The target is an unannotated protein from an Actinomycetes bacterium, possibly a single domain of a longer chain.

Target sequence: MIAMSRTATAALRLLGTRIELGRRALGWSIEDTAARLGVNPRTVRAIEHGAQTVSAGAVFAYADLVGVRLFGLEGDDLARAQRAGEDILALLPERTPAPLRTVLDDEPGF

Starting antibody Fv: VH: EVQLVESGGGLVQPGGSLRLSCAASGFTISSSWMHWVRQAPGKGLEWVASIYAGGGTTYYADSVKGRFTISADTSKNTAYLQMNSLRAEDTAVYYCARSEQPYYLPMDYWGQGTLVTVSS VL: DIQMTQSPSSLSASVGDRVTITCRASQSISYHFAWYQQKPGKAPKLLIYSRGILQSGVPSRFSGSRSGTDFTLTISSLQPEDFATYYCQQIANWPFTFGQGTKVEIK

Modelled complex:
């Protein structure tokens, strides 16, 4: 079990609270939500309480289902940010290059 | 190929009963929501009833609650709509539809419909 | 019950025109939403749902967007096979309700 910092604990709790607010704004019970997600009701409650033992995939799926913005983004903006991140990684060398080689290899047009 | 085939429509007098069937093929209904949606002649679409075929949870429009019963027989891969105490305003083409997606429940496949006419 | 107010009720357009149809939900439904196409004598056909996801086999000239409780269907370049009636639907809460429909006719 990973030791949780105060920041990480607060982030999980905040996300869980926002997810619960999203579910309640839609008027959904725990059971209806579980059926939509394909998980048991215990998992729904765990996510809302900020439990660290639930997979990140389940947490993000639930957040998306109830309309919680992730990274302050949604829809096309989230996808655009994700692609931009991949584009930046593609520009980085796979190994730490020698200083001169790194400068020359970063030139546009290669 | 996913197919839904409705049957059981016809002419019936007010106060009568009719049972519609929706035979599914190309998928197993036990993991799907099954829906009935109706369309009166020249009018728009009206949702009637839904069932989660695997669990038996049902929902009904207020206009049919107490008169209509949706059901599913997973061994026959078929959904049903039992319609009792029929009224003239129930006259419509009745469509069967499914939702495969557990998250959003769009009605991704529809049958071709069966006509129910309630007339004296 | 959530009301879906669809506009316009009908429109006339020519092949190649850009067409927009709007639908407003009476309360928040997030992205629990769908667009359907229906041709005379045929069943409705799913076009778009959720965050603008196109159903398999639907041409890319169809797109959907959301701003709050307002949802828009756009056909970027109208084709002869697109003359039909279009319905929006909310799928957030039972009863699942449809808009009144928009008939798209040839000019």
């Amino acid at each position: 079990m990973i030791a949780m910092s105060r920041t990480a604990t607060a982030a999980l709790r905040l996300l869980g609270t926002r997810i619960e607010l999203g579910r309640r704004a839609l008027g959904w019970s725990i059971e209806d939500t579980a059926a939509r997600l394909g998980v048991n009701p215990r998992t729904v409650r765990a996510i809302e309480h900020g439990a660290q033992t639930v997979s990140a995939g389940a947490v993000f799926a639930y957040a998306d289902l109830v309309g919680v913005r992730l990274f302050g983004l949604e829809g096309d903006d989230l996808a655009r940010a994700q692609r931009a991140g991949e584009d930046i990684l593609a520009l980085l060398p796979e190994r730490t290059p020698a200083p001169l080689r790194t400068v020359l290899d970063d030139e546009p047009g290669f | 190929e996913v197919q839904l085939v409705e049957s059981g429509g016809g002419l019936v007098q007010p106060g009568g009963s009719l049972r519609l069937s929706c035979a599914a093929s190309g998928f197993t209904i036990s993991s799907s929501w099954m829906h009935w949606v109706r369309q009166a002649p020249g009018k728009g679409l009206e949702w009637v009833a839904s069932i989660y075929a695997g669990g038996g949870t049902t929902y009904y429009a207020d206009s049919v609650k107490g008169r209509f019963t949706i059901s599913a027989d997973t061994s026959k891969n078929t959904a049903y709509l039992q319609m009792n105490s029929l009224r003239a305003e129930d006259t419509a083409v009745y469509y069967c539809a499914r939702s495969e997606q557990p998250y959003y429940l769009p009605m991704d496949y529809w049958g071709q419909g069966t006509l129910v006419t309630v007339s004296s | 019950d959530i009301q879906m107010t669809q506009s316009p009720s009908s429109l006339s357009a020519s092949v190649g025109d850009r067409v927009t149809i709007t639908c407003r939900a009476s309360q928040s439904i997030s992205y629990h939403f769908a667009w359907y196409q229906q041709k005379p004598g045929k069943a409705p056909k799913l076009l778009i749902y959720s965050r603008g996801i196109l159903q398999s086999g639907v041409p890319s000239r169809f797109s959907g967007s959301r701003s709050g409780t307002d949802f828009t269907l756009t056909i970027s370049s109208l084709q002869p096979e697109d003359f039909a009636t279009y319905y929006c639907q909310q799928i957030a809460n039972w009863p699942f309700t449809f808009g009144q429909g928009t008939k798209v006719e040839i000019k």

The site is largely helical, with hydrophobic L26, L65 and the loop residue W28 alongside charged D32, R36 and D64. Numbering runs sequentially along each chain. Antibody residues are marked heavy or light, and unmarked residues belong to the target. Nothing was tested at the bench, so all structures and binding effects are computed predictions.

## Design 1

Heavy A53P/Y103K is combined with light H32F/A92L. Heavy A53 has no steady contact, while heavy Y103 hydrogen-bonds to R36 and packs against A61 and L65. Light H32 touches L26, W28 and L65, and light A92 forms backbone hydrogen bonds with W28 and R36.

If we introduce these mutations, the model predicts looser binding. No reliable pose emerges, so the cause is unclear, and the starting antibody remains the current lead.

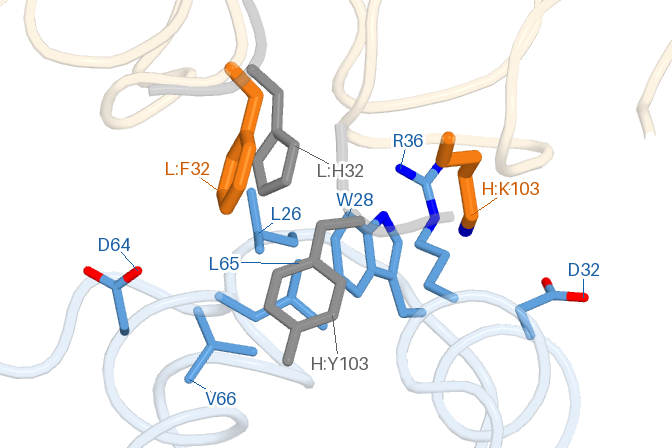
Heavy Y103K and light H32F overlaid on the earlier pose near L26, W28, R36 and L65, with old side chains gray, new ones orange and target residues blue. Here and below, any dashes link polar atoms that lie close in one sampled model; the discussion ignores those that don't recur across predictions.

## Design 2

Heavy S99T/Y103R accompanies light I91L/N93R. Heavy S99 makes no stable contact, and heavy Y103 meets R36, A61 and L65. In CDR-L3, light I91 grazes R36 and light N93 hydrogen-bonds to the L26 backbone.

This variant is predicted to bind the target better and becomes the current lead. Heavy R103 keeps the backbone bond to R36 and packs against L37 and L65, while heavy T99 makes no steady contact. Light L91 gains a backbone bond to R36, and light R93 adds packing on L26 to the existing bond. Arginine's aliphatic stem suits a leucine surface, though no mutation can be credited alone.

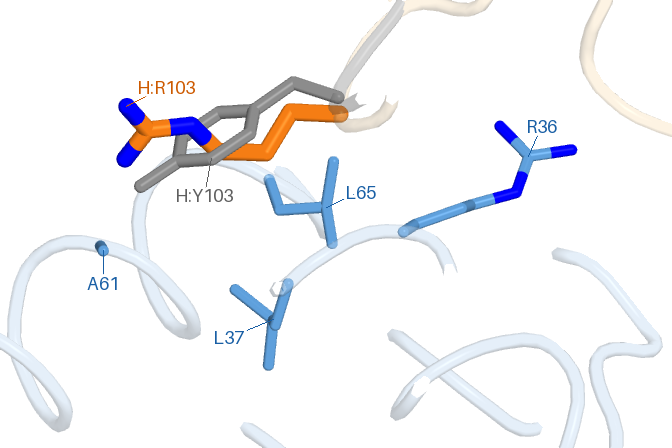
Heavy Y103R with R36, L37, A61 and L65.

## Design 3

Heavy P102V/R103K/Y104I rewrites three consecutive CDR-H3 residues. Heavy P102 rests on R36, heavy R103 contacts R36, L37 and L65, and heavy Y104 hydrogen-bonds to D64.

Predicted affinity after these mutations stands far below that of the current lead, and the pose is uncertain. Removing proline may loosen the loop, and isoleucine lacks tyrosine's hydroxyl.

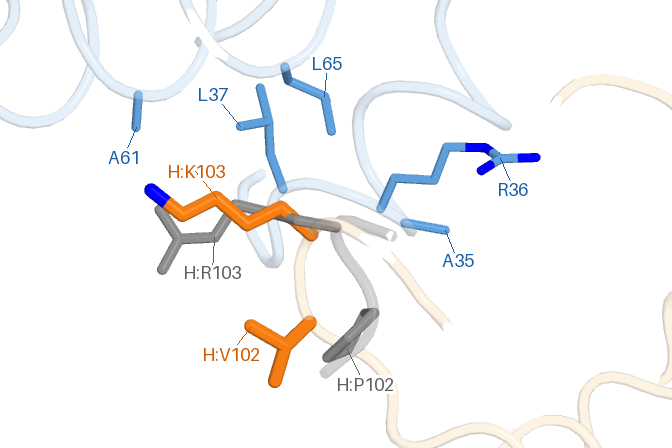
Heavy R103K and P102V near A35, R36, L37 and L65.

## Design 4

Heavy T57S joins light H32F/A92V. Heavy T57 brushes D32. Light H32 packs against L26, W28 and L65 and hydrogen-bonds to the L65 backbone, while light A92 bonds to W28 and R36.

Compared with the current lead, the variant's predicted binding is judged better, and all three mutations are carried forward. Light F32 keeps the packing without the hydrogen bond, and light V92 adds packing on L26 while still bonding to W28. Heavy S57 has no steady contact, and heavy Y104 loses its bond to D64. Better coverage of the hydrophobic patch plausibly outweighs the lost polar contacts. Light H32F also appeared in design 1, so its partners evidently matter.

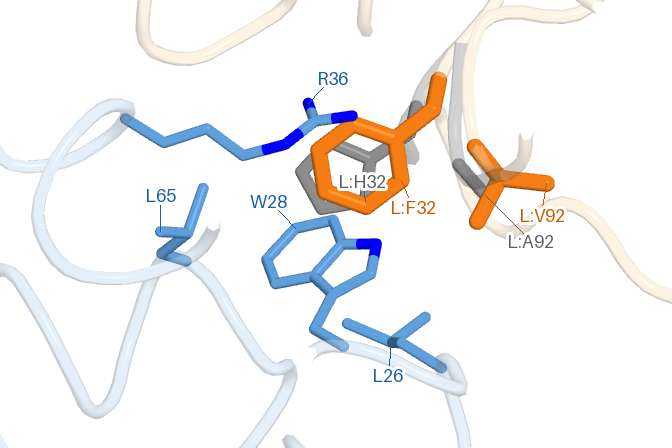
Light H32F and A92V with L26, W28, R36 and L65.

## Design 5

Heavy L105M is paired with light R51G/F96L. Heavy L105 packs against R36, light F96 just reaches it, and light R51 in CDR-L2 forms a salt bridge with D64.

Versus the current lead, this design is predicted to bind far worse, with no dependable pose. Glycine cannot form the salt bridge, although the changes around R36 may also contribute.

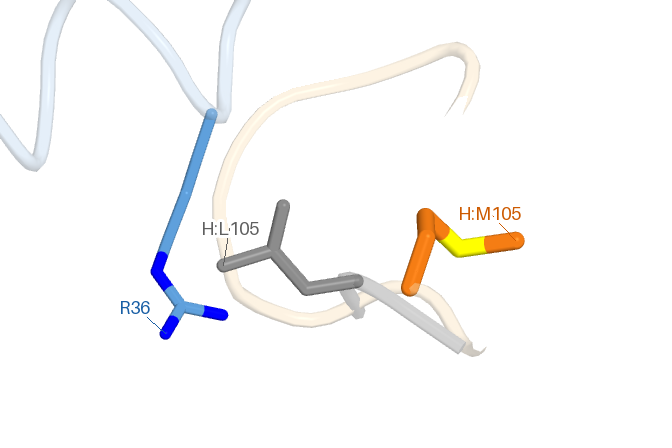
Heavy L105M beside R36, overlaid on the earlier pose.

## Design 6

Heavy Y59V comes with light S30T/L91T. Heavy Y59 in CDR-H2 hydrogen-bonds to D32, light S30 skims L26, and light L91 bonds to R36 through the backbone.

Were the binder to take on these mutations, the expected result would be a large loss of binding. Heavy V59 loses D32, while both light contacts persist and heavy W33 gains packing on A35. The missing hydroxyl is a likely cause, though the smaller, polar light T91 could also support its loop less well.

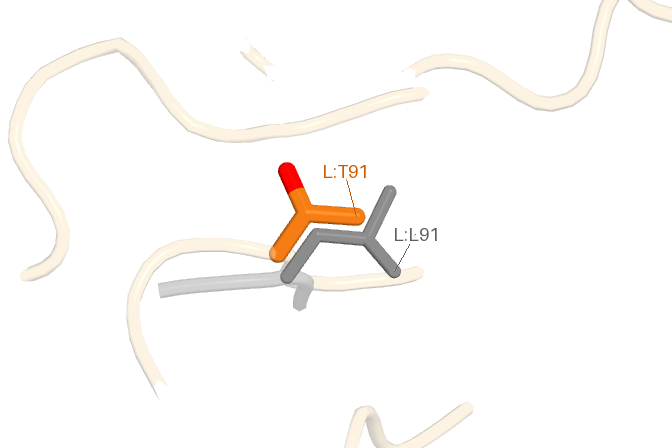
Light L91T, with no target residue close enough to be drawn.

## Design 7

Heavy W33H/E100F/L105A is combined with light V92L. Heavy W33 and E100 have no steady contacts, heavy L105 lies against R36, and light V92 engages L26 and W28.

With these mutations introduced, we see much looser predicted binding and no trustworthy pose. Alanine may leave a gap beside R36, while leucine may crowd the space by L26.

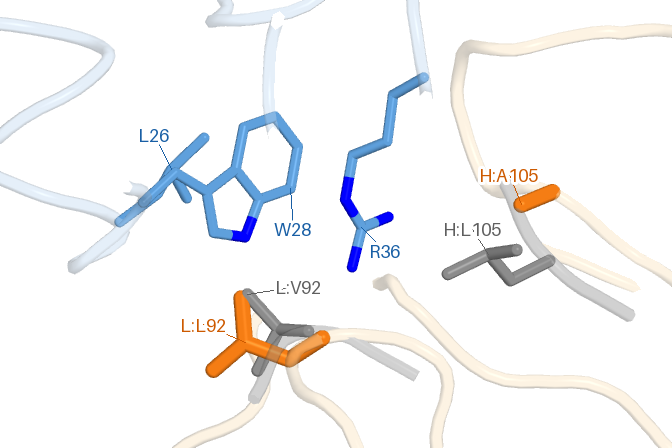
Light V92L and heavy L105A near L26, W28 and R36.

## Design 8

Heavy L105D accompanies light L91F/V92L. Heavy L105 and light L91 both contact R36, and light V92 sits against L26.

The variant is predicted to bind the target far worse and cannot be placed reliably. Aspartate might seem a natural partner for R36, but it replaces a nonpolar packing contact. Two larger side chains may also overfill CDR-L3.

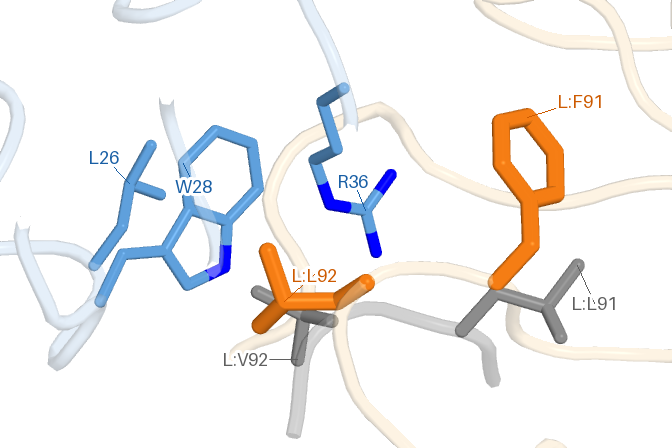
Light V92L and L91F near L26, W28 and R36.

## Design 9

Light F32L/R51P/L91Q touches all three light loops. Light F32 covers L26, W28 and L65, light R51 pairs with D64, and light L91 bonds to R36.

Computed affinity falls far below that of the current lead, and the pose is unresolved. Leucine offers less surface than the aromatic ring and proline removes the charge, either of which could contribute.

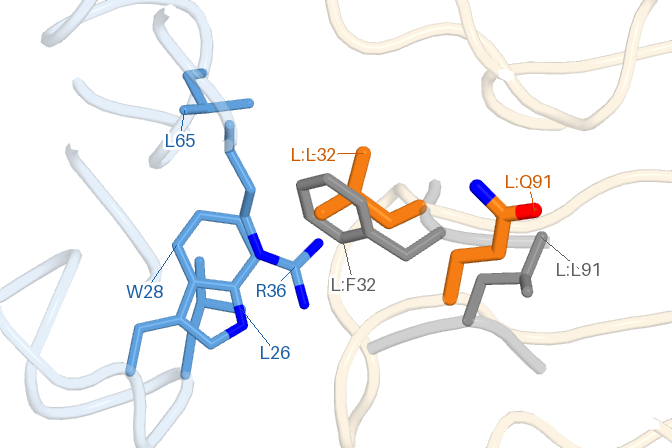
Light F32L and L91Q near L26, W28, R36 and L65.

## Design 10

Heavy Y59L joins light R51P/V92A. The outgoing residues contact D32, D64 and the L26/W28 pair, respectively.

Set against the current lead, the variant's modelled binding is judged far worse, without a credible pose. Light A92 was present in earlier leads, so suspicion falls more on losing the partners of the two aspartates.

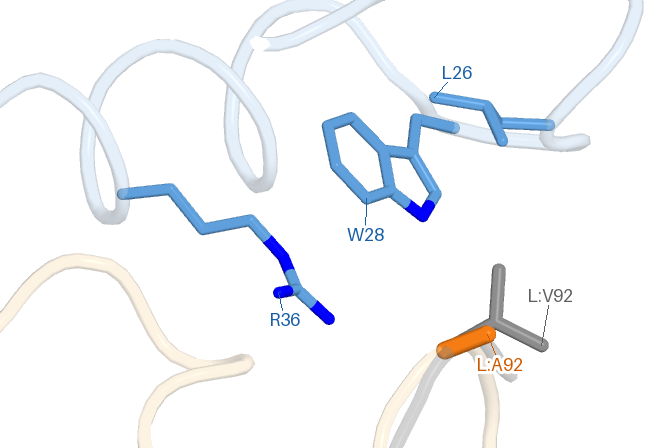
Light V92A overlaid on the earlier pose near L26, W28 and R36.

## Design 11

Heavy W33F/Q101D is paired with light S30T. Neither heavy W33 in CDR-H1 nor heavy Q101 touches the target steadily, and light S30 grazes L26.

Versus the current lead, this design is predicted to bind better and takes its place. Heavy F33 packs against A35, and heavy Y52 and Y59 gain packing on A35 and D32, respectively. Heavy D101 has no steady contact, and light T30 still only skims L26. The smaller ring may let neighboring aromatics settle onto the helix, where alanine leaves room, but its effect is not isolated.

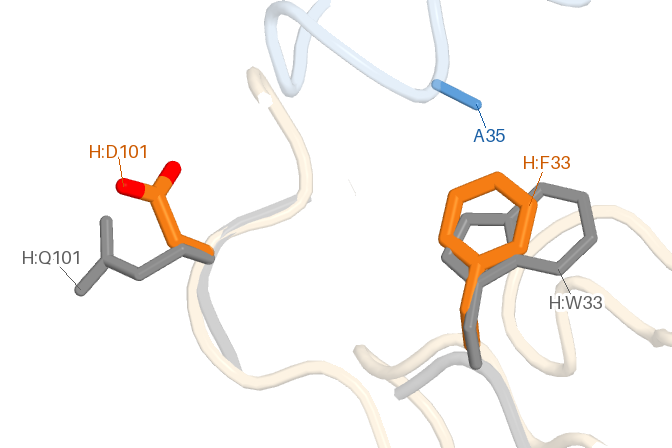
Heavy W33F and Q101D with A35.

## Design 12

Heavy E100N comes with light Y31V/I53T. None of the three original residues has a stable target contact.

Were the binder to adopt them, the predicted result would be essentially no change in binding, and the current lead is kept. The replacements make no steady contacts either, which probably explains the tolerance.

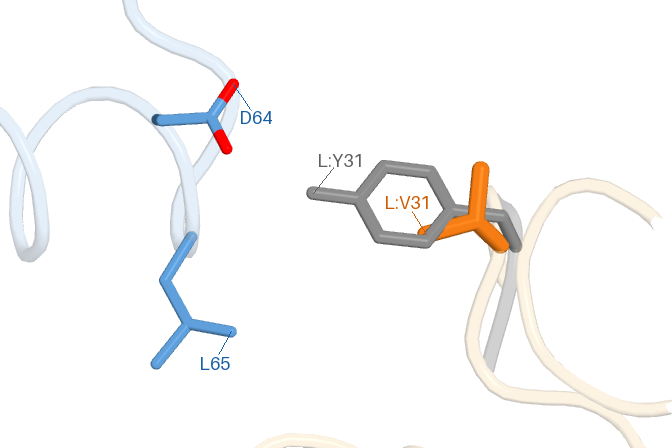
Light Y31V near D64 and L65.

## Design 13

Heavy S57D/Y104T is combined with light L91F. Heavy S57 lightly touches E31, heavy Y104 now packs against L65, and light L91 bonds to R36.

If we make these changes, the model gives much looser binding and no reliable pose. Aspartate could repel E31, threonine may not reach L65, and phenylalanine may again crowd CDR-L3.

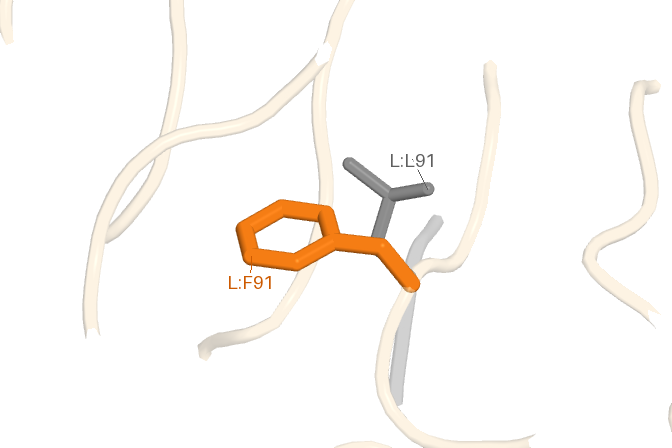
Light L91F, with no target residue near enough to be shown.

## Design 14

Heavy P102V accompanies light Y31V/R93K. Heavy P102 rests on R36, light Y31 has no steady contact, and light R93 packs on L26 and bonds to its backbone.

The variant is expected to bind the target far worse, and its placement is uncertain. Light Y31V was tolerated in design 12, which points toward the loss of the rigid proline, the arginine, or both.

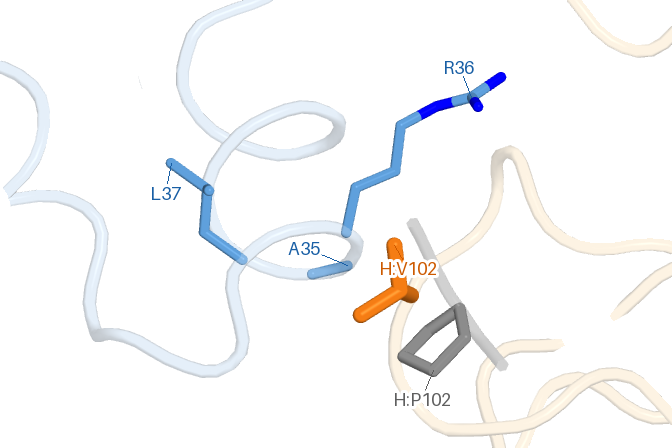
Heavy P102V overlaid on the earlier pose near A35, R36 and L37.

## Design 15

Heavy T99S joins light F33L/Q55H/V92G. Of the original residues, only light V92 steadily contacts the target, packing on L26 and bonding to W28 and R36.

Predicted affinity after these mutations stands far below that of the current lead. Light G92 keeps only the W28 bond, although light R93 gains one to the A25 backbone. The other replacements make no steady contacts. Glycine's flexibility and lack of a side chain offer a likely explanation, but indirect effects of its companions remain possible.

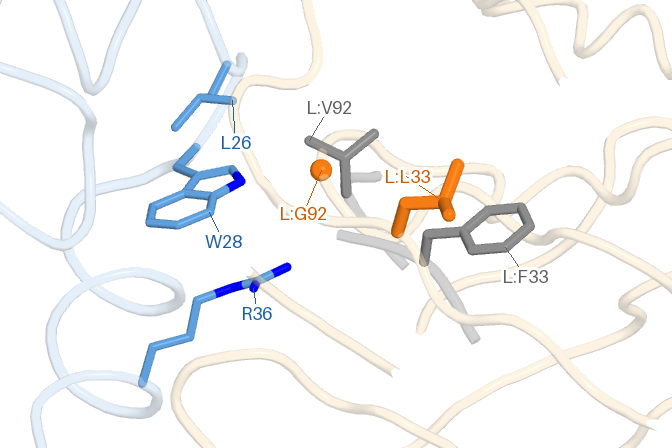
Light V92G and F33L near L26, W28 and R36.

## Design 16

Heavy Y52E is paired with light Y31W/L91F. Heavy Y52 packs against A35, light Y31 has no stable contact, and light L91 bonds to R36.

Weighed against the current lead, the variant's predicted binding is judged far worse, with no convincing pose. Glutamate is a poor match for the methyl group of A35, and every design carrying light F91 has fared badly, though always alongside other mutations.

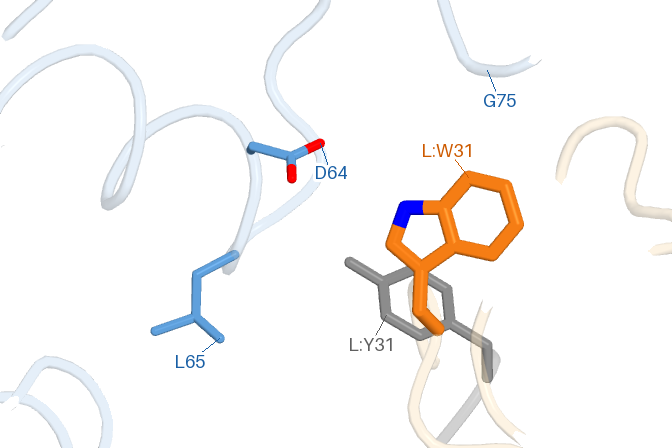
Light Y31W near D64, L65 and G75.

## What the predictions favor

Design 11 is the best overall, carrying heavy W33F/T57S/S99T/Q101D/Y103R and light S30T/H32F/I91L/A92V/N93R. It is predicted to bind far better than the starting antibody, with moderate confidence in its interface.

Final sequence: VH: EVQLVESGGGLVQPGGSLRLSCAASGFTISSSFMHWVRQAPGKGLEWVASIYAGGGSTYYADSVKGRFTISADTSKNTAYLQMNSLRAEDTAVYYCARTEDPRYLPMDYWGQGTLVTVSS VL: DIQMTQSPSSLSASVGDRVTITCRASQSITYFFAWYQQKPGKAPKLLIYSRGILQSGVPSRFSGSRSGTDFTLTISSLQPEDFATYYCQQLVRWPFTFGQGTKVEIK

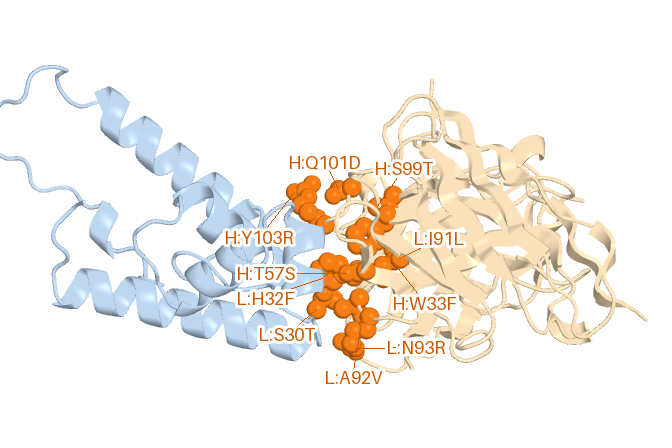
The final complex, with the target pale blue, the binder pale orange and side chains that differ from the start as orange spheres.

Because mutations came in groups, preferences at single positions are inferences. The predictions favor covering the L26/W28/L65 patch with an aromatic ring at light 32, a compact valine at light 92, arginine at light 93 and tyrosine at heavy 104. R36 is held by backbone hydrogen bonds from heavy R103 and light L91 and V92, with nonpolar packing from heavy P102 and L105. Heavy F33 and Y52 supply rings over A35, and heavy Y59 offers a hydroxyl to D32.

The predictions disfavor leucine or glycine at light 92, aromatic or polar residues at light 91, lysine at heavy 103, and replacing heavy Y59, P102, Y104 or L105. Light R51 also seems worth keeping, although its salt bridge is not among the final design's main contacts.